# Mutations in a minibinder against a Mu transposase domain-containing protein

Target, a Mu transposase domain-containing protein from Bacillaceae: MNKTSLITVETNQYSVPCSYVGQAVWAKIFVDRVIVVAQNQVIAEHPRSYERNQMITHLDHYLEAFIKKPRAIRDAHAFQSSDIPDVFRRFHRKMREQEGAAGDRKFIRLLLFIGKSVWKH

Starting binder, 64 residues: SSEEKREVFELLKEMVEKVAKEDKELAMEFMRRVLSMLFGNFESFRFVFRINGRDDNGELFMFV

Computed backbone of the complex, before any changes:
């Protein structure tokens, strides 16, 4: 049974590299980790969560799609709206709490880099 | 460019990992939202995760 690029283990979801779309994968469930195997190779490893309804992801699993899909840059237009999602404000606040001005600069640089990619089209 | 995309991913990864140490749900929601905005047009590329060696569905969907 397959639903998404995420596997589900006891209410929690774990990411798998998107390059494995259309391939059969296997999950090995250990006490302390979840390992995903395809073609006799480990393709993902995550710490196992015993909390409920958590999503455990590795950003590296999406890197290839990000690099290869030109239209993803255009979709970043959403950052141009004055109606920035609340999660962005909460994330920015947390960064500032953790790192002060350095956190502010990192967050703003992220937004600027994304906007720059959109504008270069 | 590929360099710009890689720089964005590295910065995003660093920020998300640091926030996740204190608020994992916030970090995950932020990551999902950013990836959705950057890859939100997945109409031609969807994930439906398959488990086992049988091919009993043909779509892979990724939703944020």
């Amino acid at each position: 049974m397959n639903k998404t690029s995420l596997i589900t283990v006891e209410t929690n979801q774990y990411s798998v590299p998107c390059s494995y779309v259309g391939q059969a994968v296997w999950a090995k469930i250990f006490v302390d980790r979840v390992i995903v195997v395809a073609q006799n190779q480990v393709i993902a490893e995550h710490p196992r969560s015993y909390e409920r309804n958590q999503m455990i992801t590795h950003l590296d699993h999406y890197l290839e799609a990000f690099i290869k899909k030109p239209r993803a840059i255009r979709d970043a237009h959403a950052f141009q709206s004055s109606d920035i999602p609340d999660v962005f404000r909460r994330f920015h606040r947390k960064m500032r709490e953790q790192e002060g001005a350095a956190g502010d600069r990192k967050f703003i640089r992220l937004l600027l880099f994304i906007g720059k990619s959109v504008w270069k089209h | 460019s590929s360099e710009e995309k890689r720089e964005v991913f590295e910065l995003l990864k660093e920020m998300v990992e640091k926030v996740a140490k204190e608020d994992k749900e916030l970090a995950m929601e932020f990551m999902r939202r950013v990836l959705s905005m950057l890859f939100g047009n997945f109409e031609s590329f969807r994930f439906v995760f398959r488990i086992n060696g049988r091919d009993d569905n043909g779509e892979l969907f990724m939703f944020v």

In the starting model, two binder helices lay against hydrophobic target residues, including Phe88, Phe91, Met95, Leu110 and Phe113, bordered by the charged Lys94, Glu99 and Lys106. The binder also touched the target between Leu59 and Ile67, and its loops reached the target's N-terminal region. All structures and binding changes described here were computed, not measured in the laboratory.

## Met37Leu/Asn52Asp

Binder Met37, in helix 2, packed against target Phe79 and Phe88, while the loop residue Asn52 touched target Trp26 and formed a backbone hydrogen bond with Val25. The Met37Leu/Asn52Asp variant was predicted to bind about as tightly as the starting design, which was retained. In a shifted pose, Leu37 kept methionine's partners, whereas Asp52 only grazed target Ala27, suggesting that the loop's hydrogen bond was dispensable.

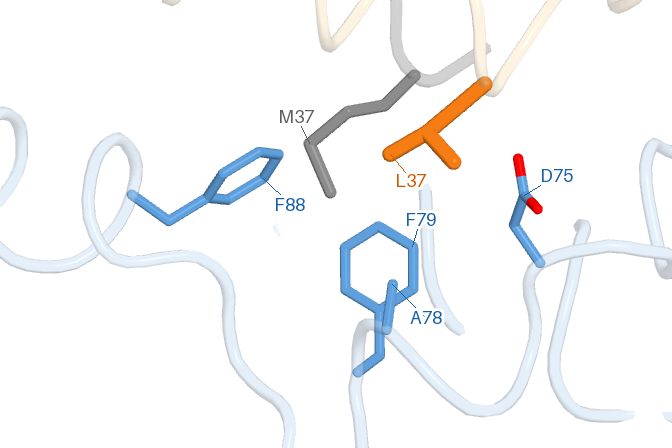
Met37Leu near target Phe79 and Phe88, with the old side chain gray, the new one orange and target residues blue. Only one of the repeated predictions is pictured each time, with dashes for its possible hydrogen bonds; the discussion ignores those that don't recur across predictions.

## Phe42Tyr

Binder Phe42 lay in a loop without stable target contacts. Predicted binding strength for Phe42Tyr seemed level with the starting design, and the mutation was not kept. The pose shifted, but the added hydroxyl found no lasting partner.

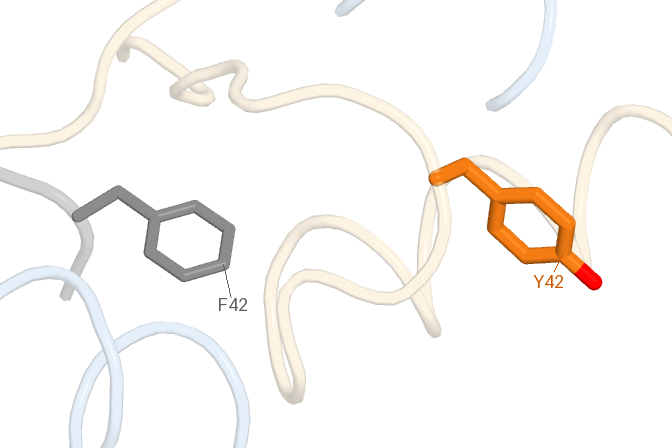
Phe42Tyr, with the old binder overlaid on the new pose and no target residue close enough to draw.

## Met37Tyr

Met37Tyr placed an aromatic ring where the binder's methionine met target Phe79 and Phe88. Modelled binding held steady, so the starting design remained in use. Tyr37 reached the same phenylalanines in a shifted pose. As with leucine, a different nonpolar surface apparently served equally well.

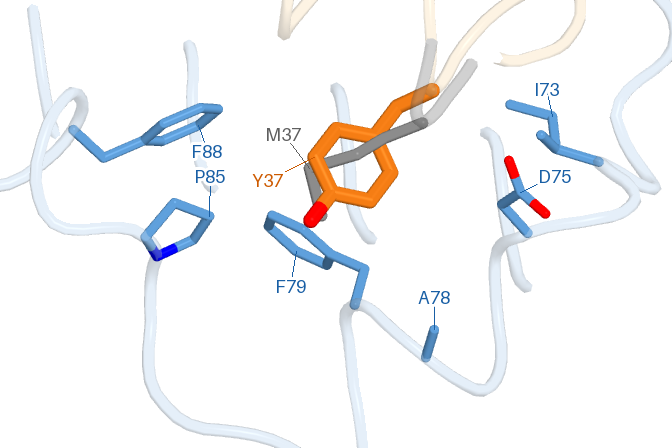
Met37Tyr near target Phe79, Pro85 and Phe88.

## Asn57Tyr

Binder Asn57 was a loop residue with no persistent target partner. Predicted affinity after Asn57Tyr was essentially unchanged, and the mutation was set aside. Tyr57 packed against and hydrogen-bonded to target Gln54, but the pose moved and binder Phe9 lost target Tyr62, possibly offsetting any benefit.

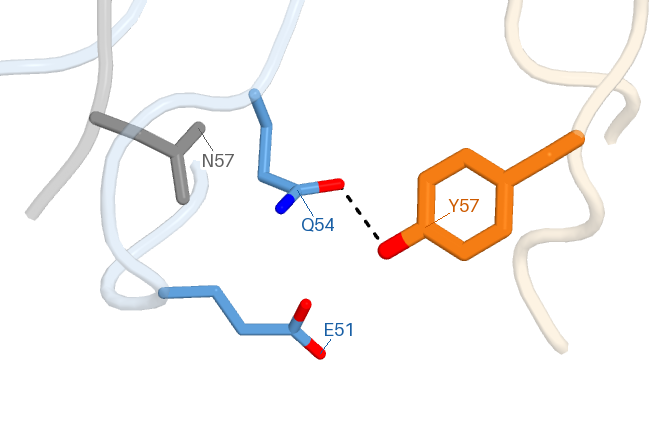
Asn57Tyr near target Glu51 and Gln54, with the old binder overlaid on the new pose.

## Arg33Ile

Binder Arg33, in helix 2, rested against target Val87 and Phe88. The Arg33Ile variant was predicted to bind more tightly than the starting design and became the best design so far. Ile33 kept these partners and added target Ile84, while a shift in pose brought binder Phe30 onto target Val87. A branched hydrocarbon probably suited this nonpolar patch better than a long, charged side chain that is costly to remove from water.

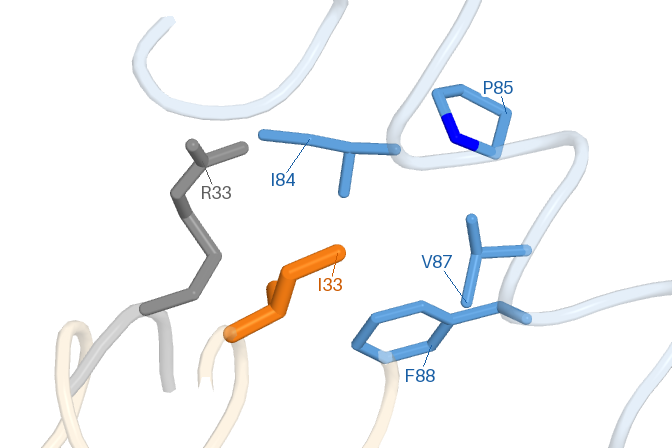
Arg33Ile near target Ile84, Pro85, Val87 and Phe88.

## Ser2Lys/Phe42Glu

Binder Ser2 brushed target Ile67 from the start of helix 1, and Phe42 had no stable partner. Predicted binding strength for Ser2Lys/Phe42Glu seemed lower than for the best design so far, and both mutations were dropped. Neither new residue engaged the target. The pose shifted, and binder Lys5 and Arg6 lost target Phe66 and Ile67, respectively, but the decline could not be assigned to either mutation.

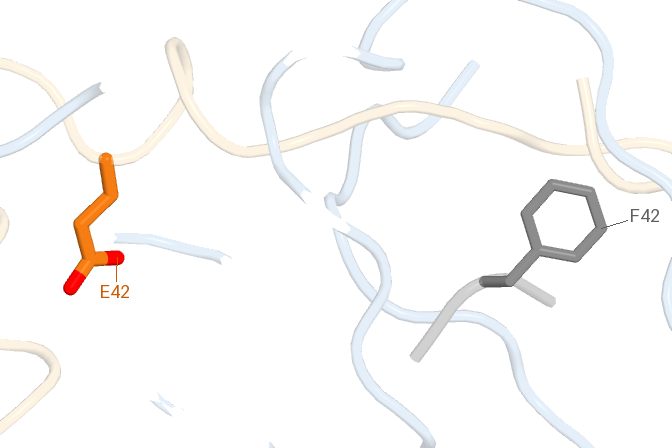
Phe42Glu, with the old binder overlaid on the new pose and no target residue within drawing range.

## Leu26Tyr

Leu26Tyr replaced a helix 2 leucine that packed against target Val87, Arg90 and Phe91. Modelled binding dropped, and leucine was retained. The variant could not be placed reliably on the target, so its contacts were unknown. A longer, rigid ring with a polar tip may have fitted poorly in the space leucine occupied.

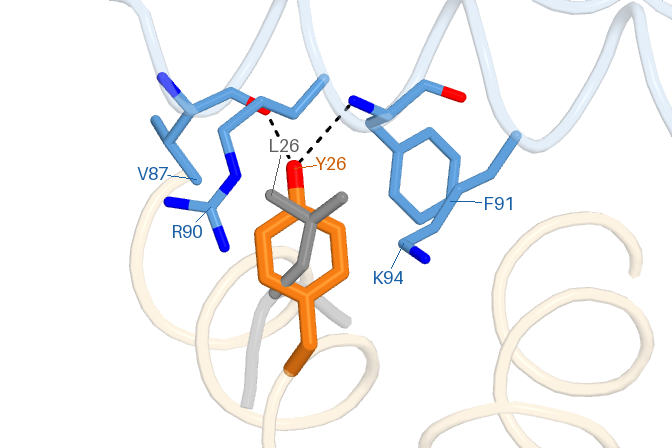
Leu26Tyr near target Val87, Arg90, Phe91 and Lys94.

## Glu14Asp/Met15Tyr/Glu22Ser

In binder helix 1, Met15 nestled among target Phe91, Met95, Lys106, Phe107 and Leu110. Glu14 and Glu22 formed salt bridges with target Lys106 and Lys94, respectively. Predicted affinity after Glu14Asp/Met15Tyr/Glu22Ser was greatly reduced, and the variant was discarded. No dependable pose emerged. Tyrosine may have crowded the space that flexible methionine filled, while Asp14 shortened one acidic side chain and Ser22 removed another; these effects were not separable.

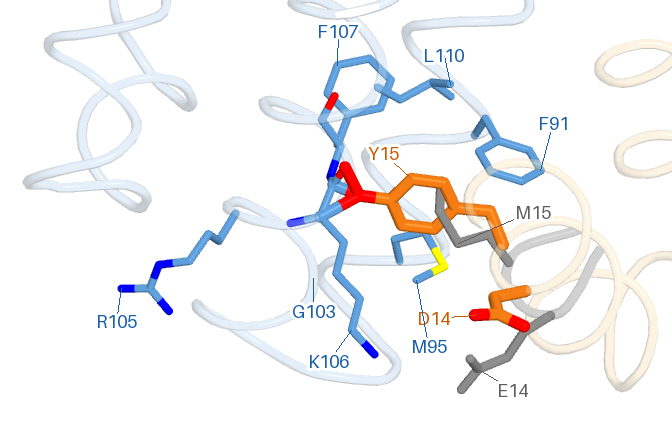
Met15Tyr and Glu14Asp near target Phe91, Met95, Lys106, Phe107 and Leu110.

## Phe9His/Phe45Trp

Binder Phe9, in helix 1, touched target Leu59 and Leu63, whereas the loop residue Phe45 had no stable contact. The Phe9His/Phe45Trp variant was predicted to bind about as tightly as the best design so far and was not adopted. It took a different pose, with His9 disengaged and Trp45 against target Ile114, Gly115 and Val118. One hydrophobic contact area may have substituted for another.

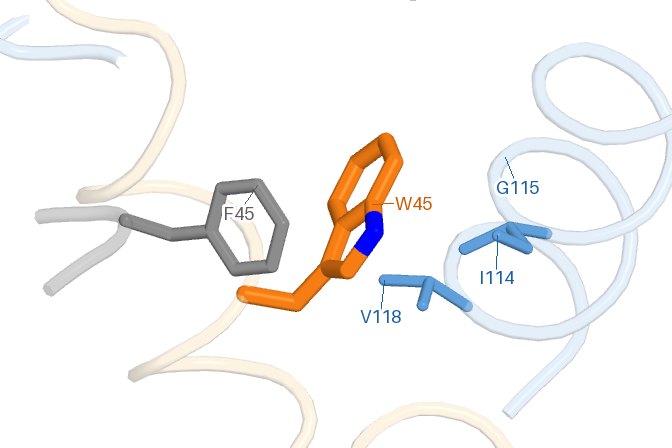
Phe45Trp near target Ile114, Gly115 and Val118, with the old binder overlaid on the new pose.

## Lys13Gln/Lys18Ala

By this stage, binder Lys13 in helix 1 had no steady target partner. Lys18 formed a backbone hydrogen bond to target Gln98 and a salt bridge with Glu99, but also lay near the like-charged target Lys106. Predicted binding strength for Lys13Gln/Lys18Ala seemed higher than for the best design so far, which it replaced. In a shifted pose, Gln13 remained free and Ala18 kept only the hydrogen bond. Relief of repulsion may have outweighed the lost salt bridge, although neither mutation was tested alone.

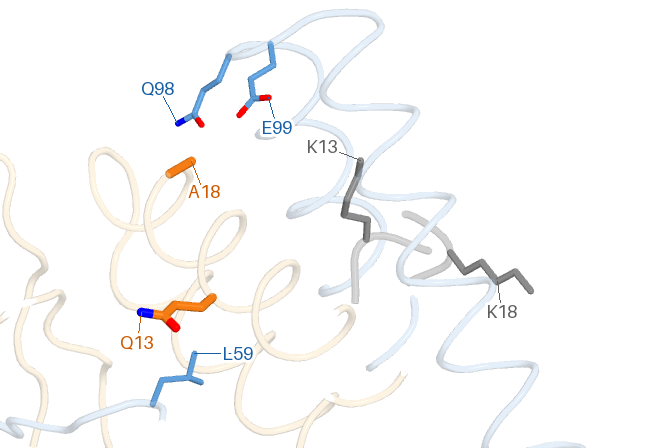
Lys18Ala and Lys13Gln with target Leu59, Gln98 and Glu99, the old binder overlaid on the new pose.

## Lys5Arg/Met31Ala

Lys5Arg/Met31Ala altered a residue in each binder helix, neither still in stable contact with the target. Modelled binding rose, and both mutations were carried forward. Arg5 and Ala31 made no lasting contacts either. The pose shifted, bringing binder Val34 onto target Phe88 and breaking the salt bridge from binder Glu4 to target Lys116. The contacts did not clearly explain the gain.

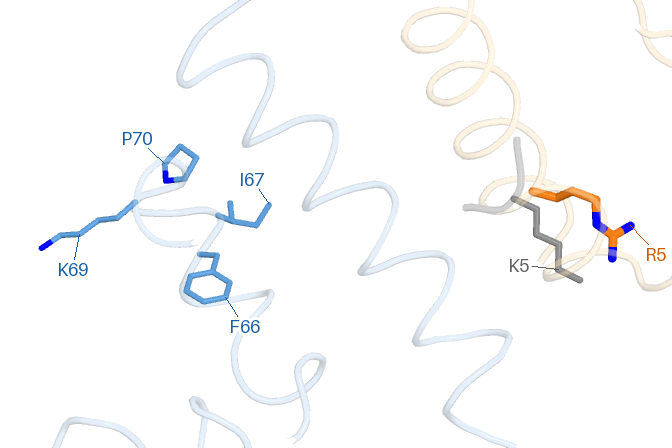
Lys5Arg near target Phe66, Ile67, Lys69 and Pro70.

## Leu12Pro/Glu22Lys

Binder Leu12 lightly touched target Leu110, and Glu22 formed a salt bridge with target Lys94 and a hydrogen bond to Gln98. Predicted affinity after Leu12Pro/Glu22Lys was sharply reduced, and the variant, which had no reliable pose, was rejected. Either mutation could have been responsible: proline disrupts a helix's backbone hydrogen bonding, and Lys22 would face target Lys94 with a like charge.

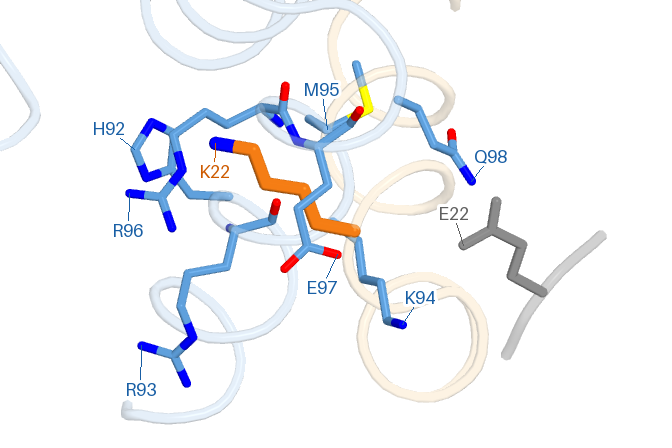
Glu22Lys near target Lys94, Glu97 and Gln98, with the variant overlaid on the earlier design's pose.

## Ser2Glu/Val16Ala/Ala18Lys

In binder helix 1, Ser2 had no stable partner, Val16 grazed target Phe91, and the backbone of Ala18 hydrogen-bonded to target Gln98. The Ser2Glu/Val16Ala/Ala18Lys variant was predicted to bind far less tightly than the best design so far and was abandoned. The pose shifted; Glu2 remained free and Ala16 still grazed Phe91. Lys18 regained both its salt bridge with target Glu99 and its proximity to Lys106. The result fitted the idea that lysine was unfavorable here, though the other mutations may have contributed.

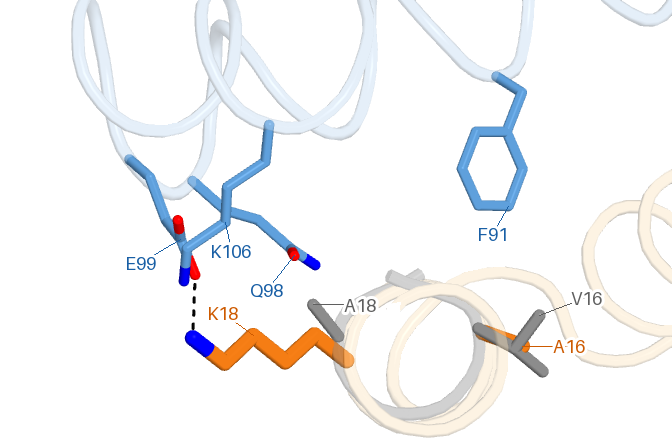
Ala18Lys and Val16Ala near target Phe91, Gln98, Glu99 and Lys106, with the old binder overlaid on the new pose.

## Val8Leu/Glu22Met/Val34Ile

Binder Val8 touched target Phe113, Glu22 paired with target Lys94 and Gln98, and Val34 in helix 2 met target Phe88, Leu110 and Ile114. Predicted binding strength for Val8Leu/Glu22Met/Val34Ile seemed lower than for the best design so far, which was retained. Leu8 kept its partner, while Ile34 lost Ile114. Met22 lay against Lys94 and Gln98 but could not reproduce glutamate's salt bridge or hydrogen bond. That loss was a plausible cause, as was the added bulk at positions 8 and 34.

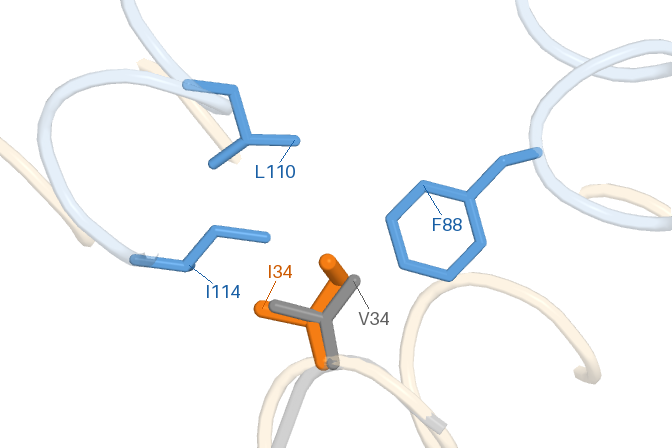
Val34Ile near target Phe88, Leu110 and Ile114.

## Leu11Gln/Ala27Leu

Leu11Gln/Ala27Leu replaced a helix 1 leucine lodged among target Lys106, Arg109, Leu110 and Phe113, and a helix 2 alanine that brushed target Phe91. Modelled binding fell steeply, and neither mutation was kept. The pose was too uncertain to assign contacts. A polar amide may have been a poor substitute in leucine's hydrophobic packing, or Leu27 may have lacked room.

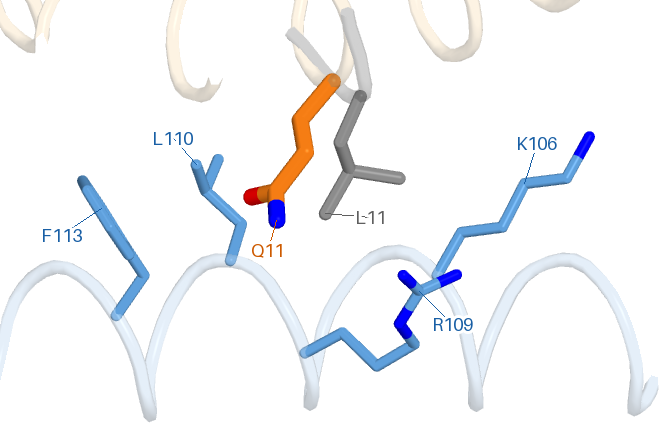
Leu11Gln near target Lys106, Arg109, Leu110 and Phe113.

## Val19Tyr

Binder Val19, in helix 1, sat against target Phe91, Lys94 and Met95. Predicted affinity after Val19Tyr was greatly reduced, so valine stayed. No reliable pose was obtained. This single mutation suggested a tight space, in which a large ring would hold the binder helix away from the target.

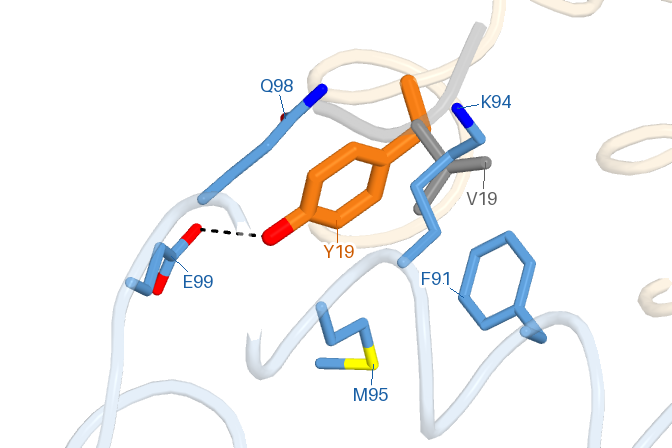
Val19Tyr near target Phe91, Lys94, Met95, Gln98 and Glu99.

## Val34Ala/Phe45Leu/Phe49Leu

Binder Val34 packed against target Phe88, Leu110 and Ile114, while the loop residues Phe45 and Phe49 now lacked stable partners. The Val34Ala/Phe45Leu/Phe49Leu variant was predicted to bind more tightly than the best design so far and took its place. Ala34 only grazed Phe88 and Leu110, and both new leucines stayed free. Elsewhere, binder Leu12 packed against target Leu110, binder Leu38 reached target Phe113, and binder Glu7 formed a salt bridge with target Arg109. A smaller residue 34 may have let its neighbors settle closer, but its effect was not isolated.

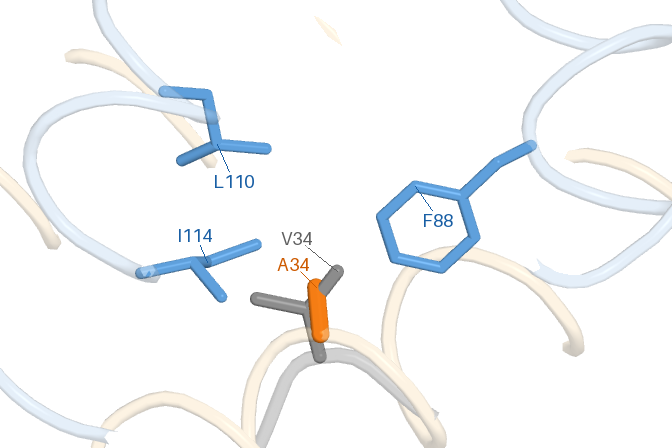
Val34Ala near target Phe88, Leu110 and Ile114.

## Ala18Val/Asp23Glu

Binder Ala18 reached target Gln98 through its backbone, and Asp23, between the helices, had no steady partner. Predicted binding strength for Ala18Val/Asp23Glu seemed level with the best design so far, and the variant was not taken forward. Val18 packed against target Met95, Gln98 and Glu99, and Glu23 touched target Lys94. Loss of the backbone hydrogen bond, and of packing by binder Leu12 and Glu22, may have balanced these additions.

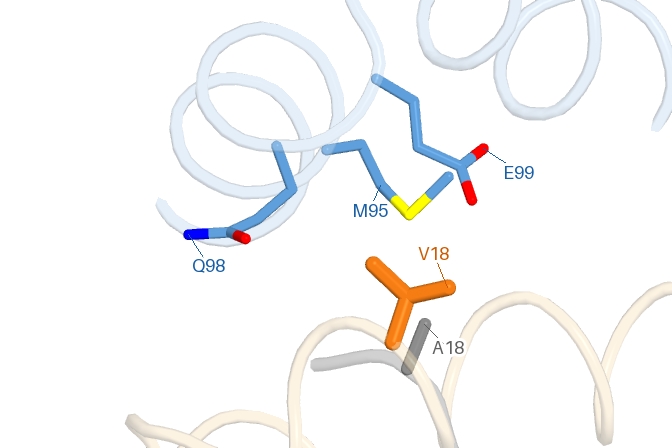
Ala18Val near target Met95, Gln98 and Glu99.

## Glu3Arg/Lys21Glu/Arg54Lys

Glu3Arg/Lys21Glu/Arg54Lys reversed charges in helix 1 and exchanged a basic loop residue, all at binder positions without stable target contacts. Modelled binding held steady, and the mutations were not retained. The new side chains also stayed clear of the target, which probably explained the tolerance. Binder Glu7 lost target Arg109 and Phe113 without evident cost.

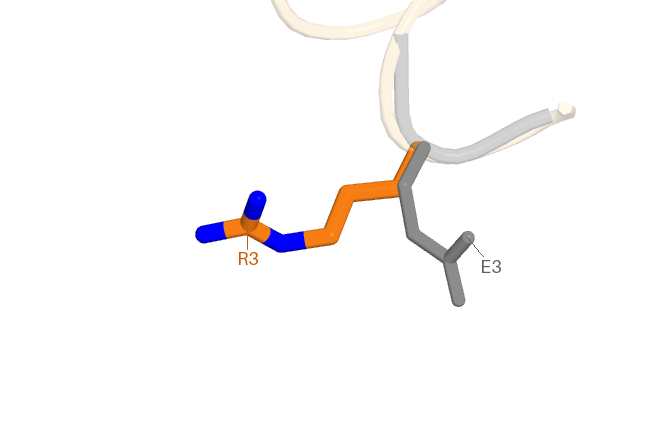
Glu3Arg, with no target residue near enough to be drawn.

## The resulting design and what the target favored

The best design overall carried Lys5Arg/Lys13Gln/Lys18Ala/Met31Ala/Arg33Ile/Val34Ala/Phe45Leu/Phe49Leu. It was predicted to bind far more tightly than the starting design, with a confidently modelled interface formed by its two helices.

Final binder: SSEERREVFELLQEMVEAVAKEDKELAMEFARIALSMLFGNFESLRFVLRINGRDDNGELFMFV

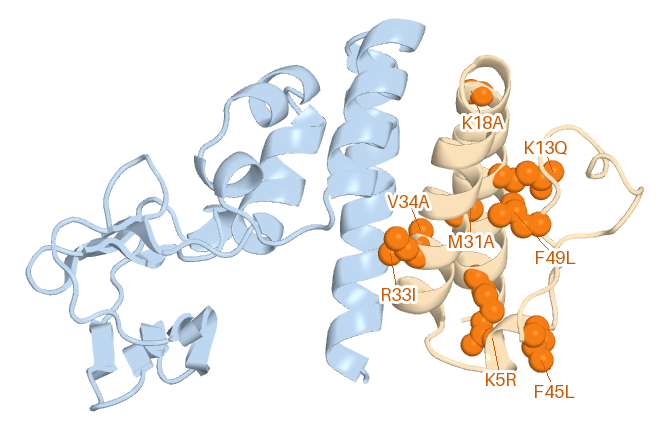
The final complex, with the target pale blue, the binder pale orange and side chains that differ from the start as orange spheres.

The predictions favored a closely fitted hydrophobic face against the target's helices. Binder Val8, Leu11, Leu12, Met15 and Val19 covered target Phe91, Met95, Phe107, Leu110 and Phe113. From helix 2, Leu26, Phe30, Ile33, Met37 and Leu38 spanned target Phe88, Phe91, Phe113 and Ile114. Single mutations gave the clearest preferences: isoleucine over arginine at position 33, valine over tyrosine at 19, and leucine over tyrosine at 26. Position 37 accepted leucine or tyrosine in the early design. Combined mutations gave weaker support for keeping Leu11 and Met15, and for small, uncharged residues at 18 and 34.

Around this face, the models favored acidic residues opposite the target's basic ones. Binder Glu4, Glu7, Glu14 and Glu22 paired with target Lys116, Arg109, Lys106 and Lys94, respectively. Every variant lacking Glu22 was predicted to bind less tightly, though each carried other mutations, whereas the Glu7 salt bridge appeared dispensable. The predictions argued against large rings in the closely packed positions and, less conclusively, against glutamine at 11, proline within helix 1 and lysine at 18 near target Lys106. Added contacts at the loops brought no clear predicted benefit.